Client: The target is a DUF192 domain-containing protein from Lentisphaerota, possibly just one domain of it: MKSLITSILLLCLLPKTLCADKPRYWPLLIGDMFFDKIELALTDEEQQKGLMWRRKLEPEQGMLFVYQSERMLSFWMKNTLLPLDIVFLDRDGVVVAIKEMQPEPGQGEQESLQEYERRLPSYGSELPAAYALELKQGSCAMLGLQVGDKIELHTLALQKMRAQSVK

The starting binder is a nanobody, numbered sequentially: EVQLVESGGGVVQPGGSLRLSCAASGSIGIILAMAWYRQAPGKQRELVALILGEDLTGSADSVKGRFTISRVNAKDTVYLQMNSLRPEDTALYYCYMFFLYPDGSEAYWGQGTLVTVSS

Predicted starting complex, target first:
Amino acid sequence: MKSLITSILLLCLLPKTLCADKPRYWPLLIGDMFFDKIELALTDEEQQKGLMWRRKLEPEQGMLFVYQSERMLSFWMKNTLLPLDIVFLDRDGVVVAIKEMQPEPGQGEQESLQEYERRLPSYGSELPAAYALELKQGSCAMLGLQVGDKIELHTLALQKMRAQSVK
Amino acid sequence: EVQLVESGGGVVQPGGSLRLSCAASGSIGIILAMAWYRQAPGKQRELVALILGEDLTGSADSVKGRFTISRVNAKDTVYLQMNSLRPEDTALYYCYMFFLYPDGSEAYWGQGTLVTVSS
């Protein structure tokens, strides 16, 4: 029993990203539902990874992708196991597109990465967007979320966090 | 380290009023959200009322028109004004705050204050 405490301390000698890493979360109110476990994807690495390999997503969880400026966004379900809703938002937090995204068969044993990526459907923002929000599939329907709705994002604070993270 | 301390709970008759308060202390960051939750015995904890940022508010349908959430002058204090109280409002009420720091974010919970509505 006492050696258990010593073992816990030794585990915390691992690299910082393995020992103490937690997602950065952002609070959102969408309709009448409060989401307090939306992960932020601020850096290129975080955005490339997205929700890859996740096997579970609770209703209050999701991911908010933060870009510096509005542009045409395009998403795929590479290595993504869960069906998702994606909400594209302009710089003011107004919904410009909503898509349902389905998992695709994973990369085959005989399939090159290039062959795999070529067969993945693309889900676009249809208009320039500065944010993309991924939620568990069905969330948008349950919330009654529509194009033209506004989600309060605290955009100035988000952009400050993004700028600090990409250094 | 942040601590949230609730106060204002107590015993009140049906139709009565109470005002709950919650103050934050310690290494507080920028407050992005403040909320009240409640948990009745044998039930799951539920959101009662919320402030997002300075002035965007929401509340559960069961308390709309009776409970009002507010904050004081961008301070670290949140209130819940509870009017027209009913026996089903009996619960342990928890304060919740979501803080932004330069390199992250963190949510904190109070220990709760008991509200009992009975004759």

How does it sit?

Consultant: Its CDR1 residues L32 and A33 and CDR2 residues L50, L52 and L56 cover a greasy patch around target W26, P27, L29 and F34. In CDR3, F98 lies against target Y25 to P27, L100 reaches W26 and M161, and Y96 and S105 supply hydrogen bonds. All structures and binding effects here are computed estimates, untested by experiment. Each candidate modifies the template, the best design so far.

Client: If built, would L32Y, L52I and F98W beat the template?

Consultant: Probably not; it would fall far short. Y32 loses target P27, I52 trades L29 for L28 and H154, and W98 leaves W26 while bonding to Y25's backbone. The pose shifts, perhaps to accommodate the larger rings, and binder Y96 loses target F34 and D36.

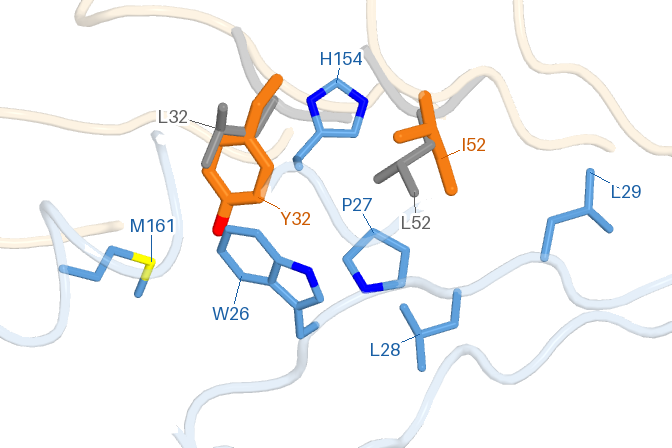
L52I and L32Y near target W26, P27 and L29, with the old binder overlaid on the new pose: old side chains gray, new orange, target blue. Each close-up shows one of several predicted models, with close polar atoms joined by dashes; only those that persist from model to model count as bonds in the text.

Client: Is G53D, F98Y, L100P and S105K predicted to be an improvement?

Consultant: No, a large step backward. No reliable pose emerges, so the cause is uncertain. Proline may distort CDR3 where L100 meets target W26 and M161, and lysine lacks the hydroxyl S105 offers Y25's backbone.

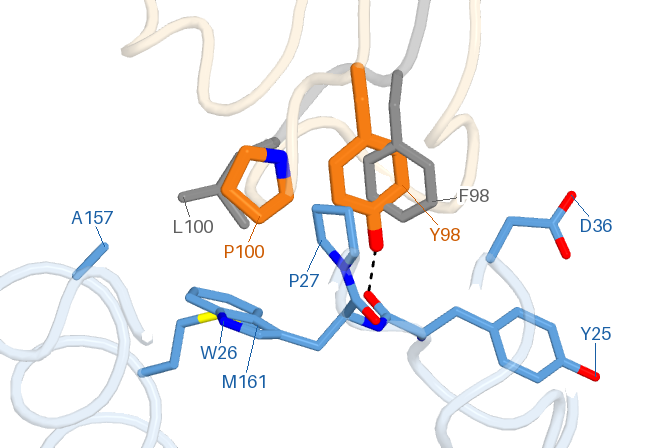
F98Y and L100P beside target W26, P27 and M161.

Client: How do L32M, Y96R and F98W change predicted affinity?

Consultant: They probably lower it sharply. All three original residues lie on the hydrophobic patch. Arginine could in principle pair with target D36, but gives up Y96's ring against F34. Without a dependable pose, that remains conjecture.

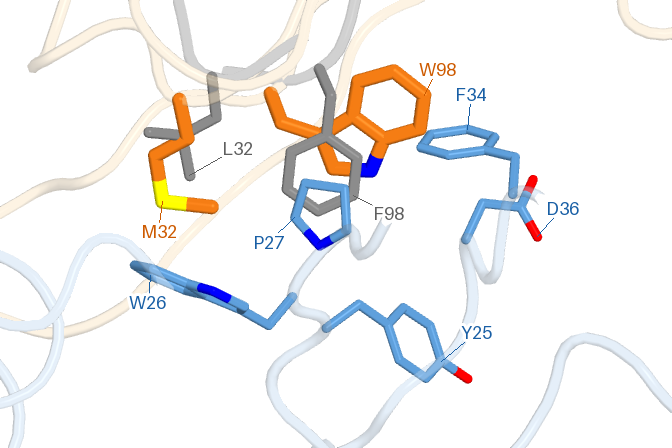
F98W and L32M near target Y25, W26 and P27.

Client: Would L56Q, F98V and L100F outdo the template?

Consultant: Probably not; it would fall short. Q56 adds a hydrogen bond to target H154, but V98, perhaps too short, no longer holds Y25 to P27. F100 keeps target M161 and exchanges W26 for R24.

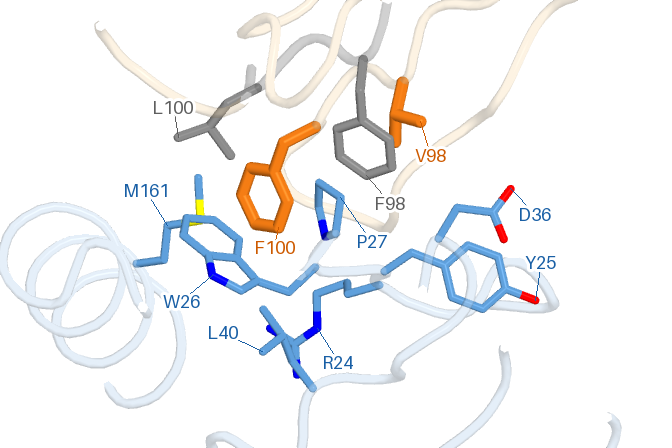
L100F and F98V near target R24, W26 and M161.

Client: Do the predictions favor L52E, G53H, L100F and S105G?

Consultant: No, they mark a major setback. E52 bonds to target L29's backbone but abandons leucine's packing, and a charge plausibly suits this greasy spot poorly. H53 meets target H154 and F100 adds A157, yet G105 loses Y25 and binder Y96 loses its bond to D36.

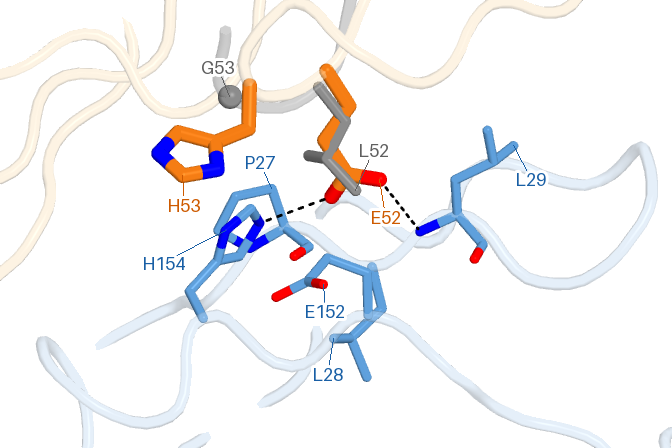
L52E and G53H beside target P27, L29 and H154.

Client: What do F98Y and L100Y do to computed affinity?

Consultant: They probably reduce it greatly, and no trustworthy pose results. Both CDR3 replacements bring hydroxyls to nonpolar contacts around target W26, which may be costly without bonding partners.

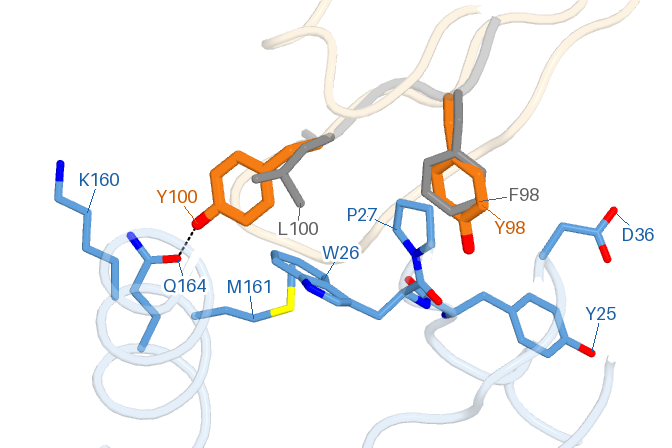
F98Y and L100Y near target W26, P27 and M161.

Client: Would a candidate with L56H and G58K, both in CDR2, be predicted to bind better?

Consultant: Most likely, yes. H56 keeps target E152 while letting go of L29. Where glycine had no steady contact, K58 lies against target L29 and forms a salt bridge with D32. Filling that space plausibly helps, though neither replacement is assessed alone. This candidate becomes the template.

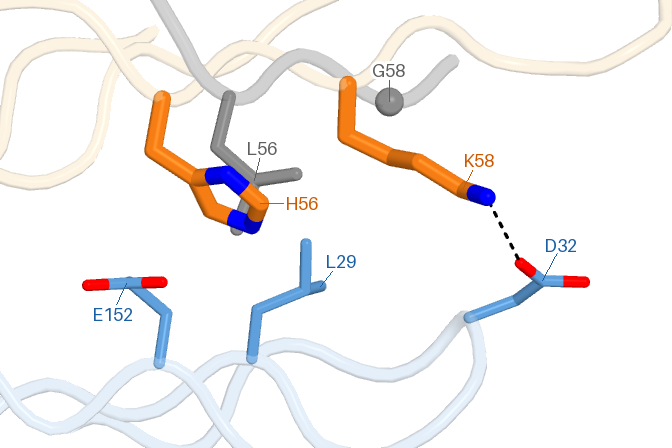
L56H and G58K beside target L29, D32 and E152.

Client: Is L32E, L52W and Y96H a predicted advance on that?

Consultant: No, a big step back, with no convincing pose. I suspect that charge against target W26 and P27, extra bulk at binder position 52, or losing Y96's reach to target D36 contributes.

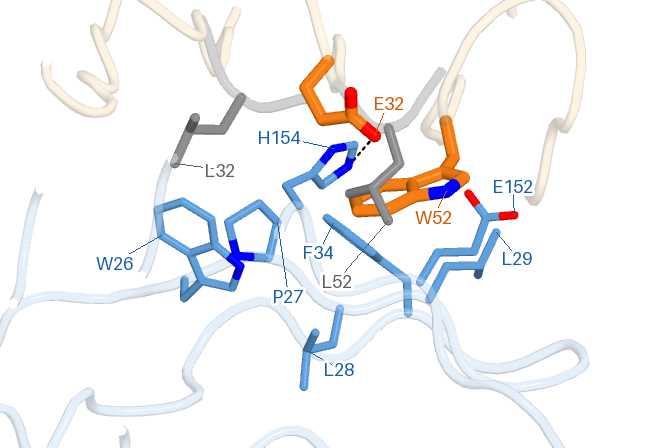
L52W and L32E near target W26, P27 and L29.

Client: How do D103S and S105L, in CDR3, affect modeled affinity?

Consultant: They probably weaken it severely. D103 only grazes target K22 and R24, though its charge complements them, and leucine cannot reproduce S105's hydroxyl bond to Y25's backbone. The pose is too uncertain to separate these possibilities.

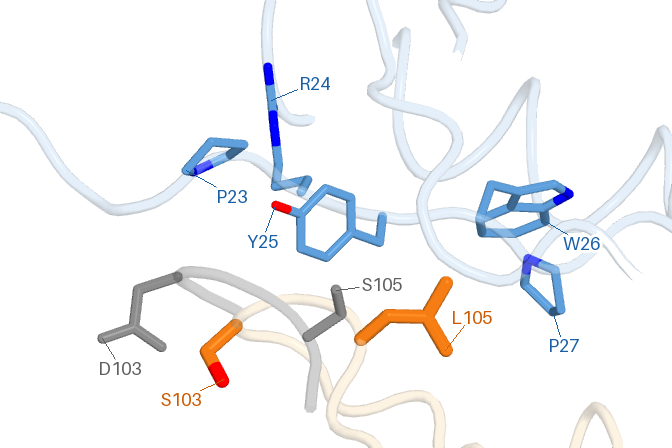
S105L and D103S near target R24 and Y25.

Client: Would L50G, L52I, F98N and L100I beat the template?

Consultant: Probably not, by a wide margin. I52 broadens its contacts, but G50 gives up packing on target L29 and F34, N98 retains only P27, and I100 loses M161. Binder Y96's bond to target D36 also disappears. Too much hydrophobic cover may be gone.

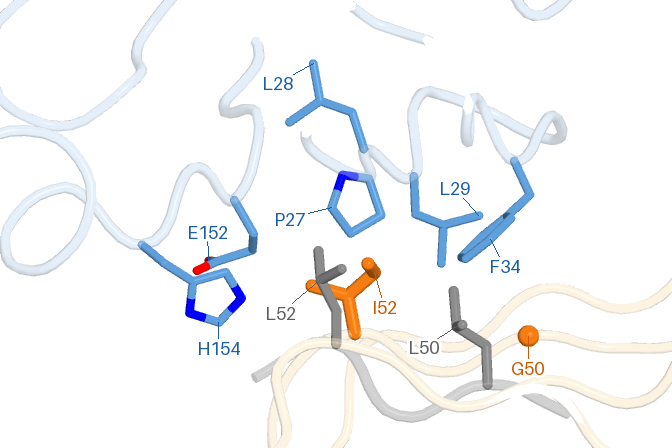
L52I and L50G near target P27, L29 and F34.

Client: Is L50A, K58Y and Y96E expected to be an improvement?

Consultant: No, a steep decline. A50 loses target L29, while Y58 keeps L29 and D32 without the salt bridge. E96 puts a negative charge beside target D36, where tyrosine made a hydrogen bond, so repulsion is a likely contributor.

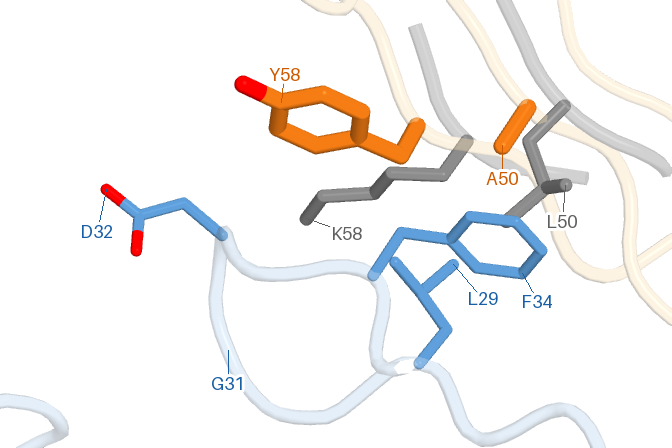
K58Y and L50A beside target L29, D32 and F34.

Client: How do K58Q, F98Y, D103E and G104N change predicted affinity?

Consultant: They probably lower it substantially. Q58 swaps the salt bridge with target D32 for a hydrogen bond, Y98 gains hydrogen bonds at W26 and D36, and E103 and N104 merely brush R24. Binder A33 loses target F34. These contacts don't readily explain so large a drop.

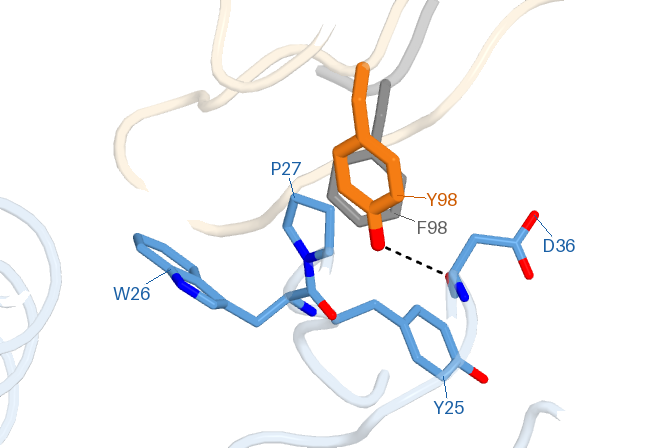
F98Y among target Y25, W26, P27 and D36.

Client: Would a candidate with Y96N, F98Y and S105A be expected to bind more tightly?

Consultant: Probably not; it would trail far behind. N96 loses target F34 and D36, A105 cannot bond to Y25 through its side chain, and Y98 now lies on P27 and F34. Binder K58's salt bridge also goes. Removing both CDR3 anchors plausibly loosens the fit.

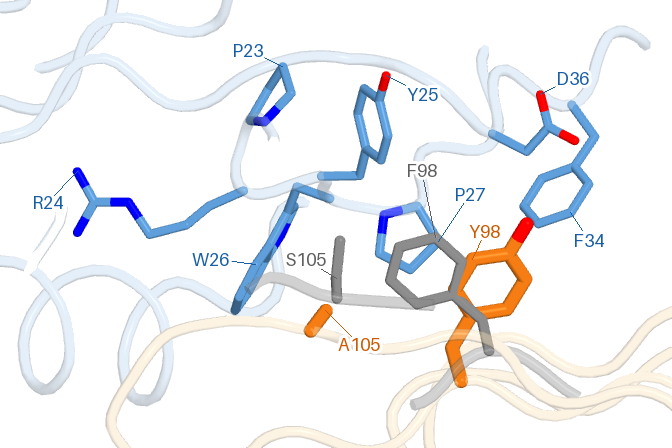
F98Y and S105A near target Y25, P27 and F34.

Client: Are L52I, E54D and F98L predicted to improve things?

Consultant: Yes, an improvement. I52 adds target L28 and H154 to P27, while CDR2 position 54 has no steady contact either way. L98 keeps only target P27 and L100 leaves W26, but binder D103 and S105 gain backbone bonds to target K22 and P23. Leucine may let CDR3 settle closer, though credit belongs to the combination, which is now the template.

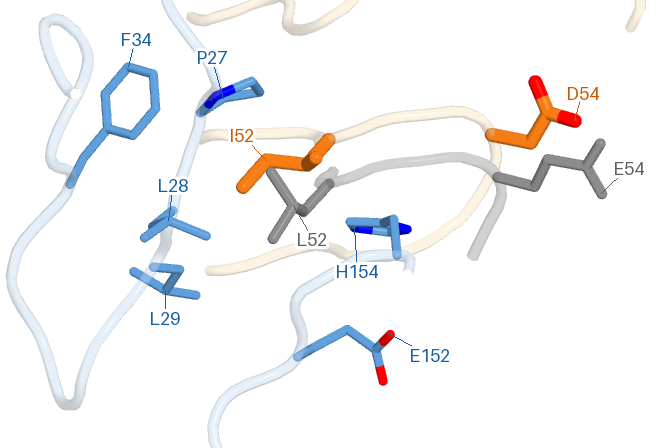
L52I and E54D near target P27, L28 and H154.

Client: What happens to computed affinity with Y96R, G104R and S105K?

Consultant: It probably falls steeply, and no credible pose is found. The template's Y96 and S105 both anchor CDR3, and the new positive charges at 104 and 105 might be repelled by target K22 and R24.

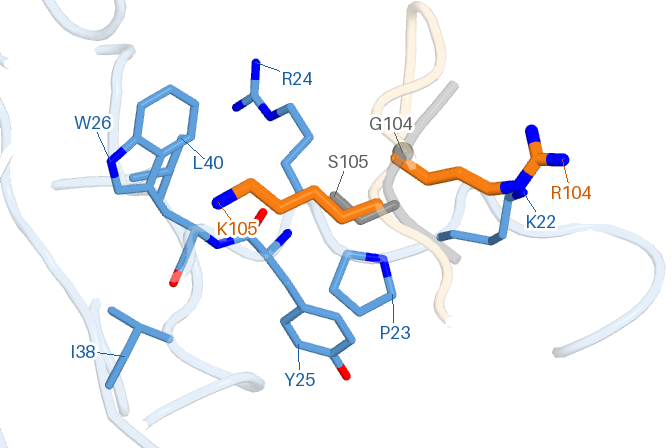
S105K and G104R near target K22, R24 and Y25, with the variant laid onto the earlier design's pose.

Client: Would M34T, H56L, K58Y and A107S beat the template?

Consultant: Most likely, yes. L56 rests on target E152 and H154 instead of L29 and E152. Y58 covers target L29 and D32, so the salt bridge seems dispensable. T34 in CDR1 makes no steady contact, and S107 in CDR3 just skims target K37. Binder D103 loses a backbone bond, but I30 newly meets the target helix at S7, I8 and L11, which may explain the gain. All four carry forward.

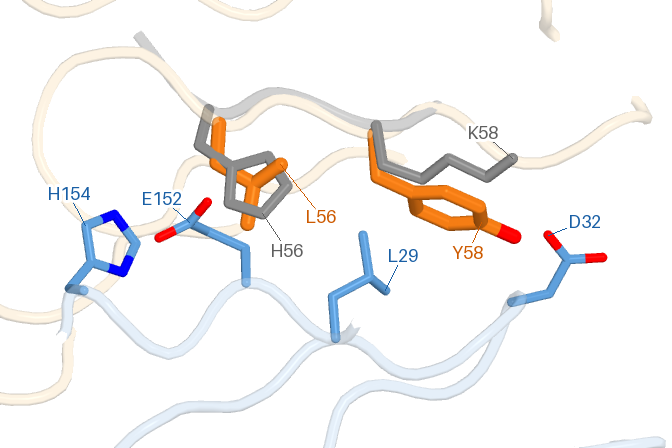
H56L and K58Y near target L29, D32, E152 and H154, with the old binder overlaid on the new pose.

Client: Which design comes out best overall?

Consultant: That last candidate, predicted to bind far better than the start, with a confidently modeled interface. It carries M34T, L52I, E54D, G58Y, F98L and A107S, with leucine restored at 56: EVQLVESGGGVVQPGGSLRLSCAASGSIGIILATAWYRQAPGKQRELVALIIGDDLTYSADSVKGRFTISRVNAKDTVYLQMNSLRPEDTALYYCYMLFLYPDGSESYWGQGTLVTVSS

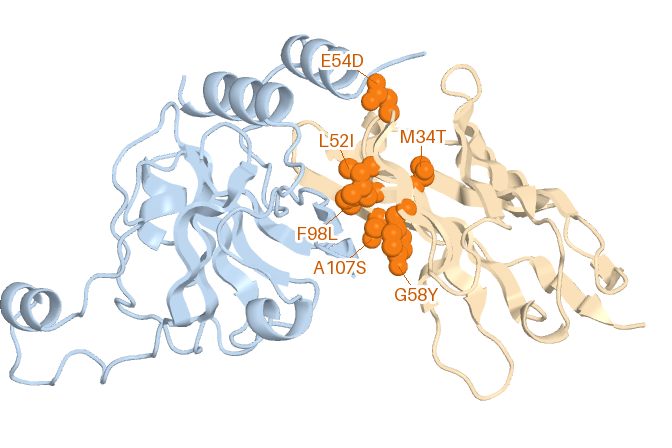
The final complex, target pale blue and binder pale orange, with side chains that differ from the start as orange spheres.

Client: So what does this target want from a binder?

Consultant: The predictions favor nonpolar cover over target W26, P27, L29 and F34, supplied by binder L32, A33, L50, I52 and L98. They favor a long or aromatic side chain at binder 58, against target L29 and D32, and hydrophobic I30, L100 and P102 around target L11. Binder Y96 and S105 provide hydroxyls for target D36 and Y25's backbone, while acidic D103 and E106 pair with target K22.

They disfavor replacing Y96 or S105, shrinking L50, putting charge at 32 or 52, and using tyrosine or tryptophan at 98. Because replacements always come in groups, these are patterns rather than isolated effects.